# Minibinder designs against a type III secretion protein domain

The target is the inner membrane component of T3SS domain-containing protein from Alkalispirochaeta, possibly a single domain of it.

Target sequence: MDPSWKVCPVCIAPVVGWLVWQKNGIPRQVFTLHEGRSVIGCGADCEVRLRGEGVARQHAQIVFSGSTARITKLSESAALTVNFEETASAPLIDGDLLKIGEEDFKFKCL

Starting minibinder sequence: SYYAALVARLFSPKEWTEVQKVLYRTFRALRMAGVRSVLRIRSDLRANLRKKYPGLSDVQIDAAINLLMEQNADEIAAMENAQ

Backbone model:
């Protein structure tokens, strides 16, 4: 058996959702979300790297567990609104609206 | 959009935020309950707005619901196609 046929297991979790960045309700950019934990923030180590006003270095996370998703703040000072209600944590369904800092997103999932 | 401009004229920012909270809470609940009829969704949104804010005019209610439907067109289309 030729050793060159061995391959590393898949190193990237499957894509299971998207954050659709919006300005005045108009889609501008799409960020992918992977199964498990996706960290959102302005830090270089974030899976979803944002540059907007009021975005903390590690602002929030979205965790997919099976068919469910939940967004949670990672900093007490981080502003997070889900469907126009400020919150520290909330379950998400397809089409939910998010404000992360000053930036507006629509959450989409399979 | 036409309805975005209309709601900006018809509501103060504070009123608009409160109306949107009611609309999105109701819309989300109906979708989670499996309601797939656009007519039923519009009817329930209207009823809940009238109940919560009885002073709203028909023009205000229609503009708010039409804007919500416009902003969620993809979700509504998917819901209808599943019927």
């Amino acid at each position: 058996m030729d050793p060159s046929w061995k391959v590393c297991p898949v190193c990237i979790a499957p894509v299971v959702g998207w954050l659709v960045w919006q300005k005045n309700g108009i889609p501008r950019q799409v960020f992918t979300l992977h199964e498990g934990r996706s960290v959102i923030g302005c830090g270089a180590d974030c899976e979803v790297r944002l540059r907007g006003e009021g975005v903390a270095r590690q602002h929030a996370q979205i965790v997919f567990s099976g068919s469910t998703a939940r967004i949670t703040k990672l900093s007490e000072s981080a502003a997070l609104t889900v469907n126009f209600e400020e919150t520290a944590s909330a379950p998400l369904i397809d089409g939910d609206l998010l404000k992360i800092g000053e930036e507006d997103f629509k959450f989409k999932c399979l | 959009s036409y309805y975005a401009a209309l709601v900006a004229r018809l509501f103060s920012p504070k009123e608009w935020t409160e109306v949107q909270k009611v609309l999105y809470r109701t819309f989300r609940a109906l979708r989670m309950a499996g309601v797939r009829s656009v007519l039923r969704i519009r009817s329930d949104l209207r009823a809940n707005l009238r109940k919560k804010y009885p002073g709203l005019s028909d023009v205000q209610i229609d503009a708010a619901i039409n804007l919500l439907m416009e902003q969620n067109a993809d979700e509504i289309a998917a819901m209808e196609n599943a019927q």

All structures and outcomes here come from prediction, and none was measured in an experiment.

## Helices 2 and 4 against target residues 91–108

The binder swaps Arg28Gln/Asn72Arg make predicted binding far weaker than in the starting design. Arg28, on helix 2, originally forms a salt bridge with target Asp96, hydrogen-bonds to the backbone of Pro91 and packs against Ile93. Asn72, on helix 4, only grazes target Gly95 and Lys106. The variant cannot be placed reliably. Losing the charge at 28 is a plausible cause, though Arg72 may contribute.

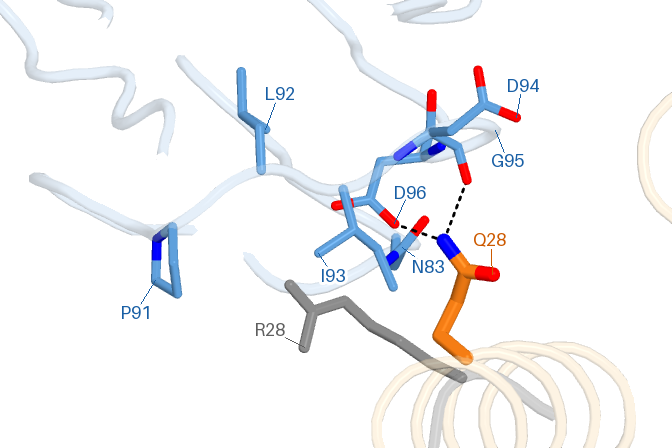
Arg28Gln near target Pro91, Ile93 and Asp96, with the old side chain gray, the new one orange and target residues blue. In every panel, a dashed line is a polar contact in that particular model; the text counts only contacts that most of the models share.

Arg28Phe/Arg31Tyr is expected to reduce affinity sharply. Arg31, about one turn along helix 2, had hydrogen-bonded to the backbone of target Asp94. No dependable binding mode emerges, possibly because the aromatic rings remove positive charge facing the target's Asp94 and Asp96.

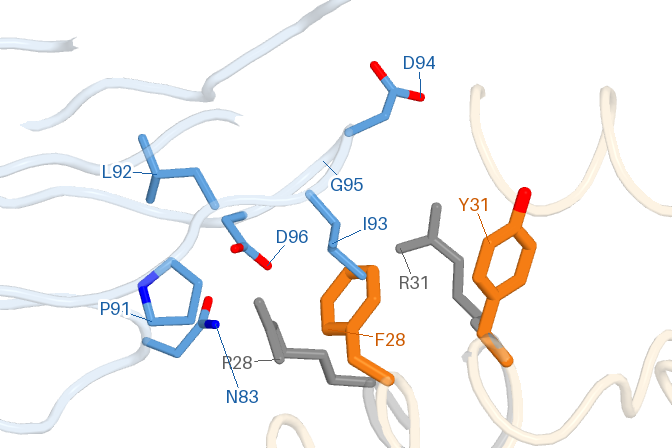
Arg28Phe/Arg31Tyr overlaid on the earlier pose, beside target Ile93, Asp94 and Asp96.

For Arg28Asn/Arg31Gln/Glu75Asp, the predicted effect is strongly negative. The amides can donate hydrogen bonds but lack arginine's reach and charge. Aspartate shortens Glu75, which extends from helix 4 to form salt bridges with target Lys106 and Lys108. The modelled complex is too uncertain to show which loss matters most.

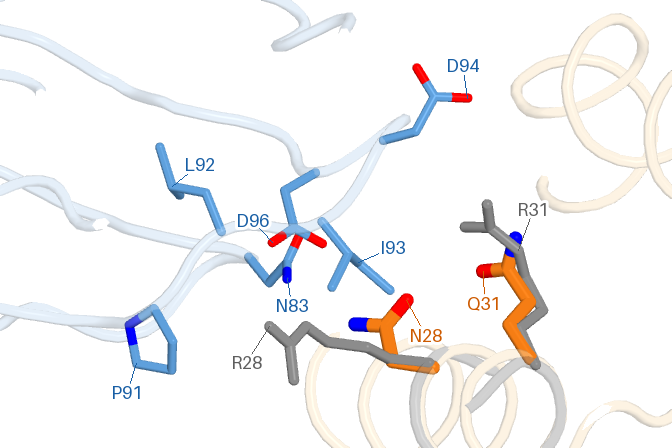
Arg28Asn/Arg31Gln superimposed on the earlier pose, near target Pro91, Asp94 and Asp96.

## Helix 2 along target residues 83–97

Thr17Leu/Arg25Lys/Arg31Lys is expected to enhance affinity, and this design becomes the current lead. Leu17 packs against target Phe84, where threonine had no lasting contact. Lys31 keeps the backbone hydrogen bond to target Asp94 and adds packing on Ile93, while binder Arg28 now also packs against Asp96. However, Lys25 loses arginine's salt bridge to target Glu85, and binder Tyr24 loses contact with Asn83. The added nonpolar contact may outweigh these losses, but no single swap can be credited.

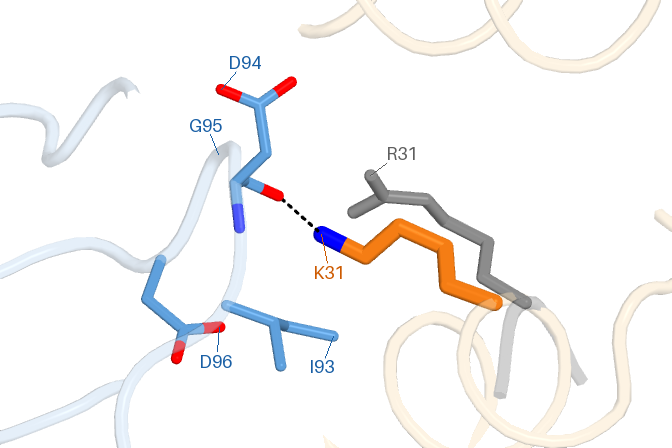
Arg31Lys beside target Ile93 and Asp94.

Predicted binding is much weaker with Arg28Gln/Glu75Asp than with the current lead. Gln28 still packs on target Ile93 and hydrogen-bonds to Asp96 and the Asp94 backbone, but the salt bridge and the bond to Pro91 are gone. Asp75 still pairs with target Lys106 and Lys108, yet no longer packs on Gly95 or Lys106. Binder Gln71 also loses its backbone hydrogen bond to Lys106. New contacts, including a salt bridge from binder Lys31 to Asp94, apparently cannot make up for the shorter side chains.

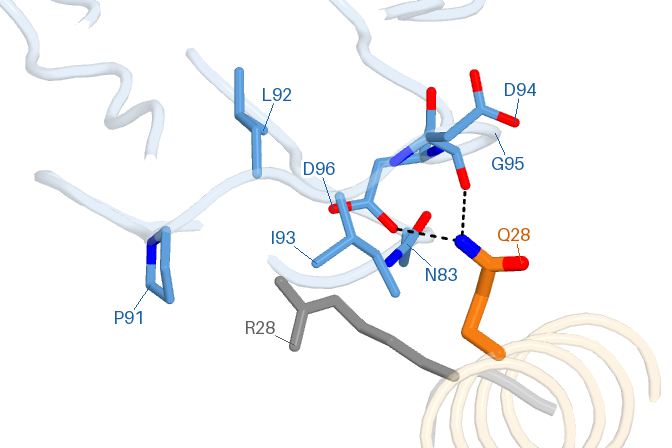
Arg28Gln among target Pro91, Ile93, Asp94 and Asp96.

Leu17Phe/Tyr24Ile has a negative predicted effect. Phe17 packs on target Phe84 as leucine did. Ile24 keeps tyrosine's contacts with target Phe84 and Leu97 and adds Asn83, while binder Lys25 reaches Glu85. These contacts do not explain the decline, although a branched isoleucine may cover this surface less well than a flat ring.

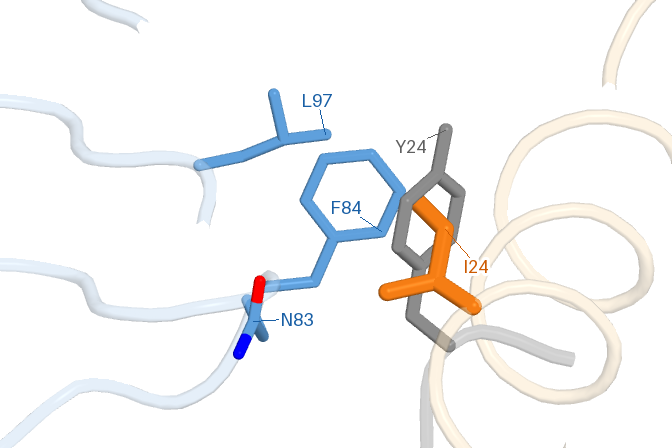
Tyr24Ile against target Asn83, Phe84 and Leu97.

A steep reduction in affinity is expected from Leu17Met/Arg28Asp, which yields no trustworthy complex. Methionine keeps position 17 hydrophobic, as suits target Phe84. Aspartate puts a negative charge where arginine paired with target Asp96, making it the likelier culprit.

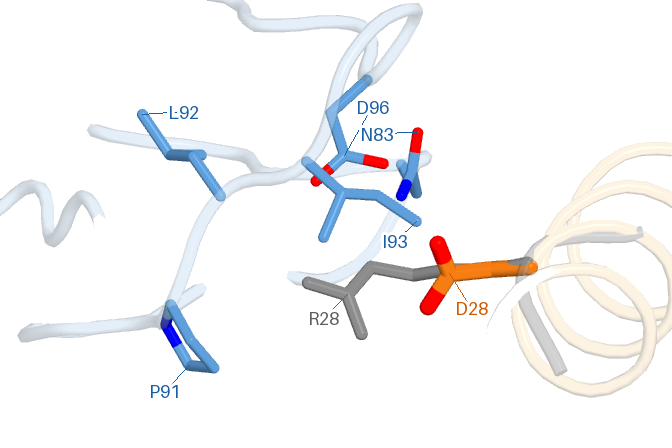
Arg28Asp laid over the earlier pose, near target Pro91, Ile93 and Asp96.

With Lys31Gly/Met32Phe, predicted binding is far weaker. Gly31 gives up both the packing on target Ile93 and the hydrogen bond to the Asp94 backbone, and glycine may also destabilize helix 2. Phe32 keeps methionine's contact with Ile93 and extends to target Pro91, but the larger hydrophobic surface does not appear to compensate.

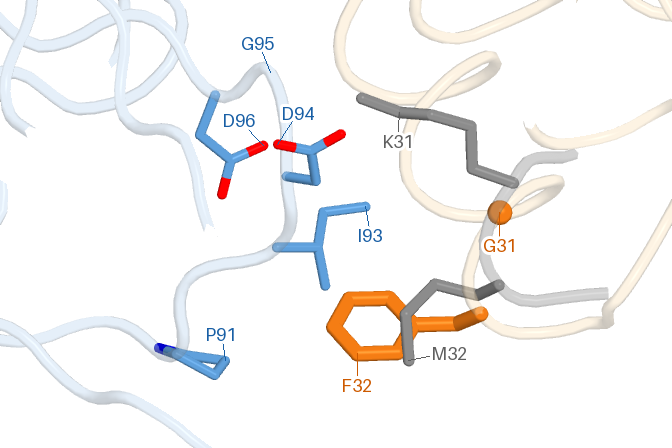
Lys31Gly/Met32Phe next to target Pro91, Ile93 and Asp94.

## Helix 4 and the target's Phe84 loop

The predicted effect of Gln20Phe/Glu75Arg is heavily negative. Arg75 turns the like-charge approach to target Asp94 into a salt bridge, but abandons the pairing with Lys106 and Lys108 and the packing on Gly95. On helix 2, Phe20 retains glutamine's contact with target Phe84 and adds Leu97, while binder Leu17 loses Phe84. The result suggests that complementing the target's lysines matters more than relieving repulsion from Asp94, although Phe20 may share the cost.

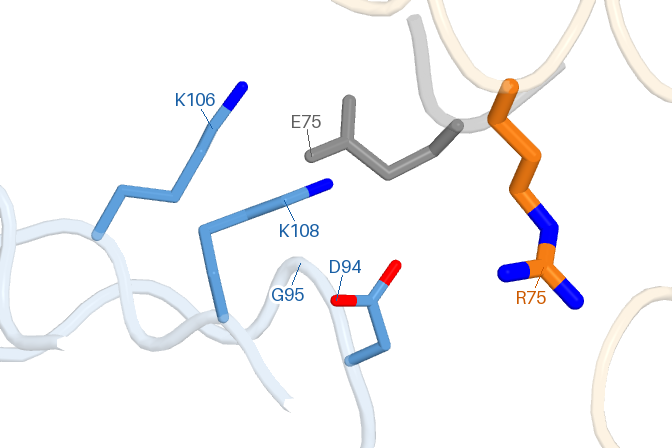
Glu75Arg near target Asp94, Gly95, Lys106 and Lys108.

Leu17Phe/Gln71Phe is expected to reduce affinity. Phe17 again packs on target Phe84, and Phe71 preserves the backbone hydrogen bond to target Lys106. Binder Glu75, however, loses its packing on Gly95 and its salt bridge to Lys108, so the new ring may disturb the seating of helix 4. Phe17 has now appeared in two weaker designs and could also be responsible.

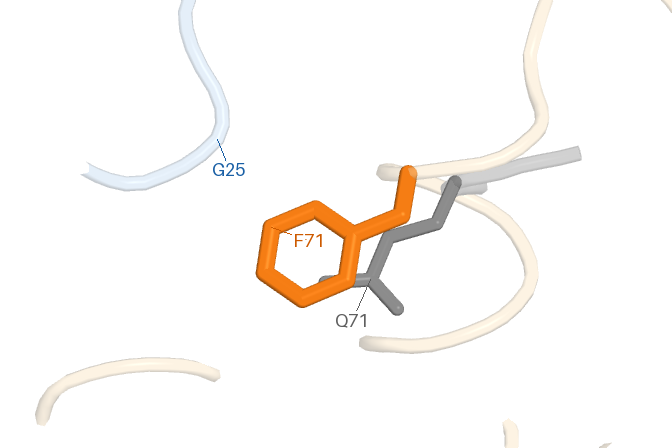
Gln71Phe with target Gly25 nearby.

Arg28Leu/Glu75Ala leaves predicted binding much weaker, with no reliable placement on the target. Leucine could in principle pack against target Ile93, but it cannot pair with Asp96, and alanine offers no charge to Lys106 or Lys108. Removing charged anchors from both helices probably explains the loss.

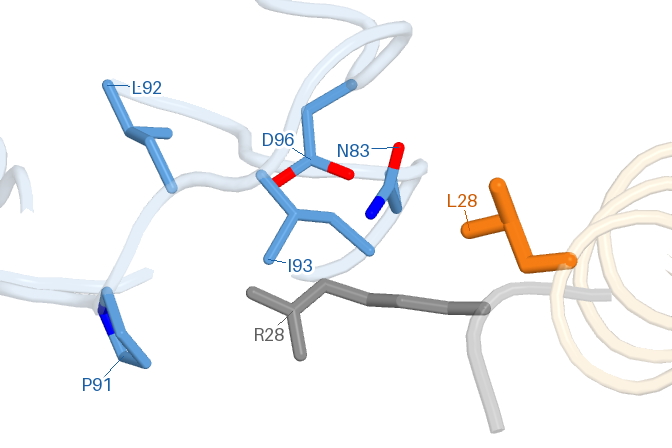
Arg28Leu beside target Pro91, Ile93 and Asp96.

Lys25Arg/Leu30Asn has a positive predicted effect and is carried forward as the current lead. Returning to arginine restores the salt bridge with target Glu85, and binder Tyr24 regains its contact with Asn83. Arginine's longer reach and broad charged tip may hold the glutamate more consistently than lysine does. Position 30 has no persistent target contact before or after, though an indirect contribution cannot be excluded.

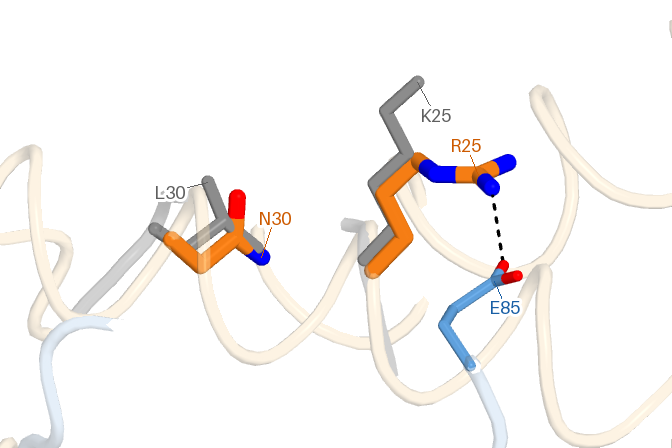
Lys25Arg/Leu30Asn with target Glu85.

## The middle of helix 2 and the binder's periphery

Tyr24Phe/Arg28Glu/Lys31Glu is expected to reduce affinity greatly, and the model finds no convincing arrangement. Phe24 retains a ring where tyrosine packed on target Asn83, Phe84 and Leu97. The glutamates make a more drastic change, replacing positive charges that faced target Asp94 and Asp96, so repulsion is the likely explanation.

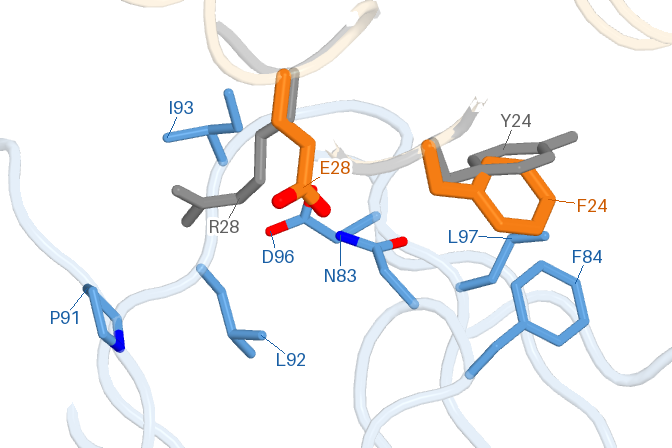
Arg28Glu/Tyr24Phe overlaid on the earlier pose, near target Phe84, Ile93, Asp96 and Leu97.

Predicted binding is stronger with Tyr53Phe/Glu80Arg, which becomes the current lead. Position 53 lies in a binder loop and position 80 on helix 4, and neither makes sustained contact with the target before or after. The contacts therefore leave the gain unexplained. An effect on the binder's fold or overall charge is possible.

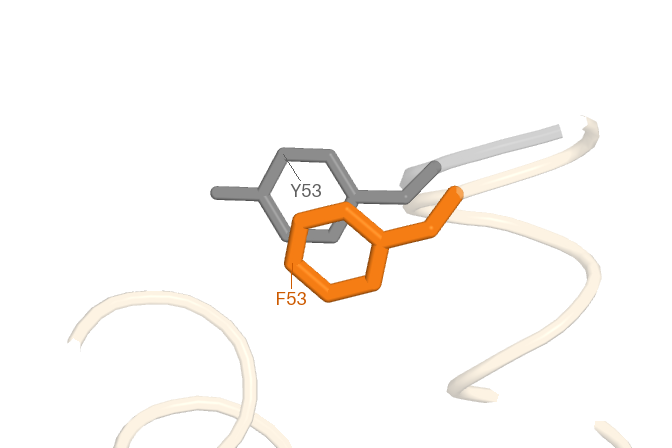
Tyr53Phe, with no target residue close enough to be drawn.

## Helices 2 and 4 facing target Asp96 and Lys106

For Gln20Pro/Arg28Lys/Gln71Asp, the predicted effect is severely negative, and the binding mode is unresolved. Proline may distort helix 2 where Gln20 packed on target Phe84. Lys28 keeps the charge but may not span the target's Pro91 backbone and Asp96 as arginine does. Asp71 alters the residue whose backbone bonds to target Lys106. With these changes combined, whether lysine alone would serve at 28 remains open.

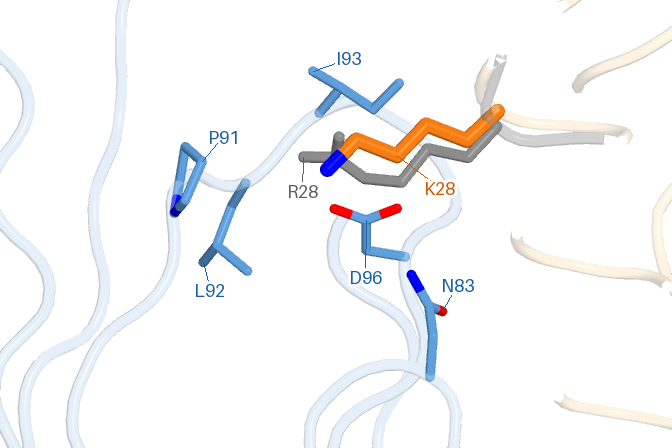
Arg28Lys superimposed on the earlier pose, near target Pro91, Ile93 and Asp96.

Asp74Glu/Glu75Leu makes predicted binding far weaker. Asp74 only brushed target Lys108, and Glu74 has no stable contact. Leu75 loses the salt bridges to target Lys106 and Lys108 and merely skims Asp94 and Gly95. An acid at the neighbouring position apparently cannot stand in for Glu75.

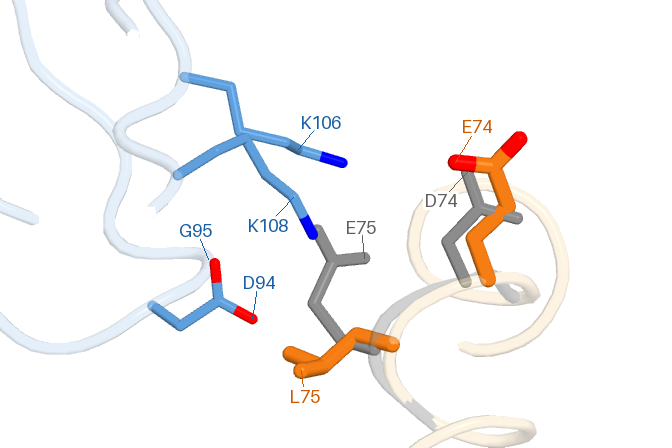
Glu75Leu/Asp74Glu near target Asp94, Gly95, Lys106 and Lys108.

## The complete interface

The best design overall is the lead that gained Tyr53Phe/Glu80Arg. It differs from the start by Thr17Leu/Leu30Asn/Arg31Lys/Tyr53Phe/Glu80Arg, its predicted binding is far stronger, and its interface is modelled with confidence.

Final sequence: SYYAALVARLFSPKEWLEVQKVLYRTFRANKMAGVRSVLRIRSDLRANLRKKFPGLSDVQIDAAINLLMEQNADEIAAMRNAQ

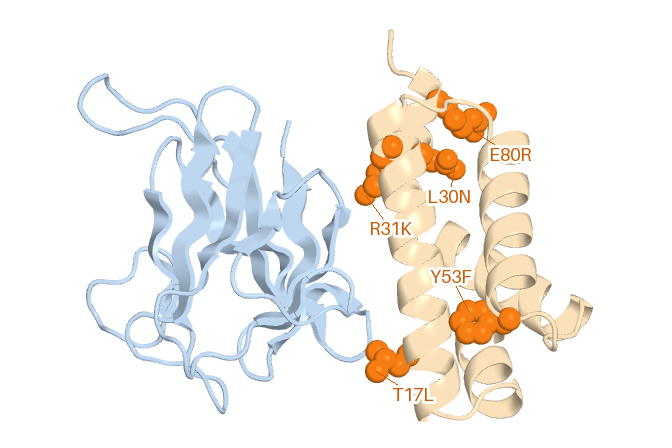
The whole final complex, with the target pale blue, the binder pale orange and side chains that differ from the start as orange spheres.

The predictions favor a binder with complementary charged anchors on helices 2 and 4. Arg28 pairs with target Asp96 while also engaging Ile93 and the Pro91 backbone, and Glu75 pairs with target Lys106 and Lys108. Every design that replaces either is predicted to bind far more weakly, even with lysine at 28 or aspartate at 75, although each also carries other swaps.

Around these anchors, the predictions favor long, positive side chains at binder positions 25 and 31: arginine toward target Glu85, and lysine along Ile93 to the Asp94 backbone. Binder Leu17, Gln20, Lys21 and Tyr24 cover target Phe84, with leucine's nonpolar side chain and tyrosine's ring suiting that surface. Binder Met32 rests on Ile93, and Gln71 supplies a backbone hydrogen bond to Lys106.

The modelled results argue against acids at 28 or 31, a shortened, neutral or positive side chain at 75, and glycine or proline in the contacting stretch of helix 2. They also give no support for adding phenylalanine at 17, 20, 32 or 71, even where it touches more of the target.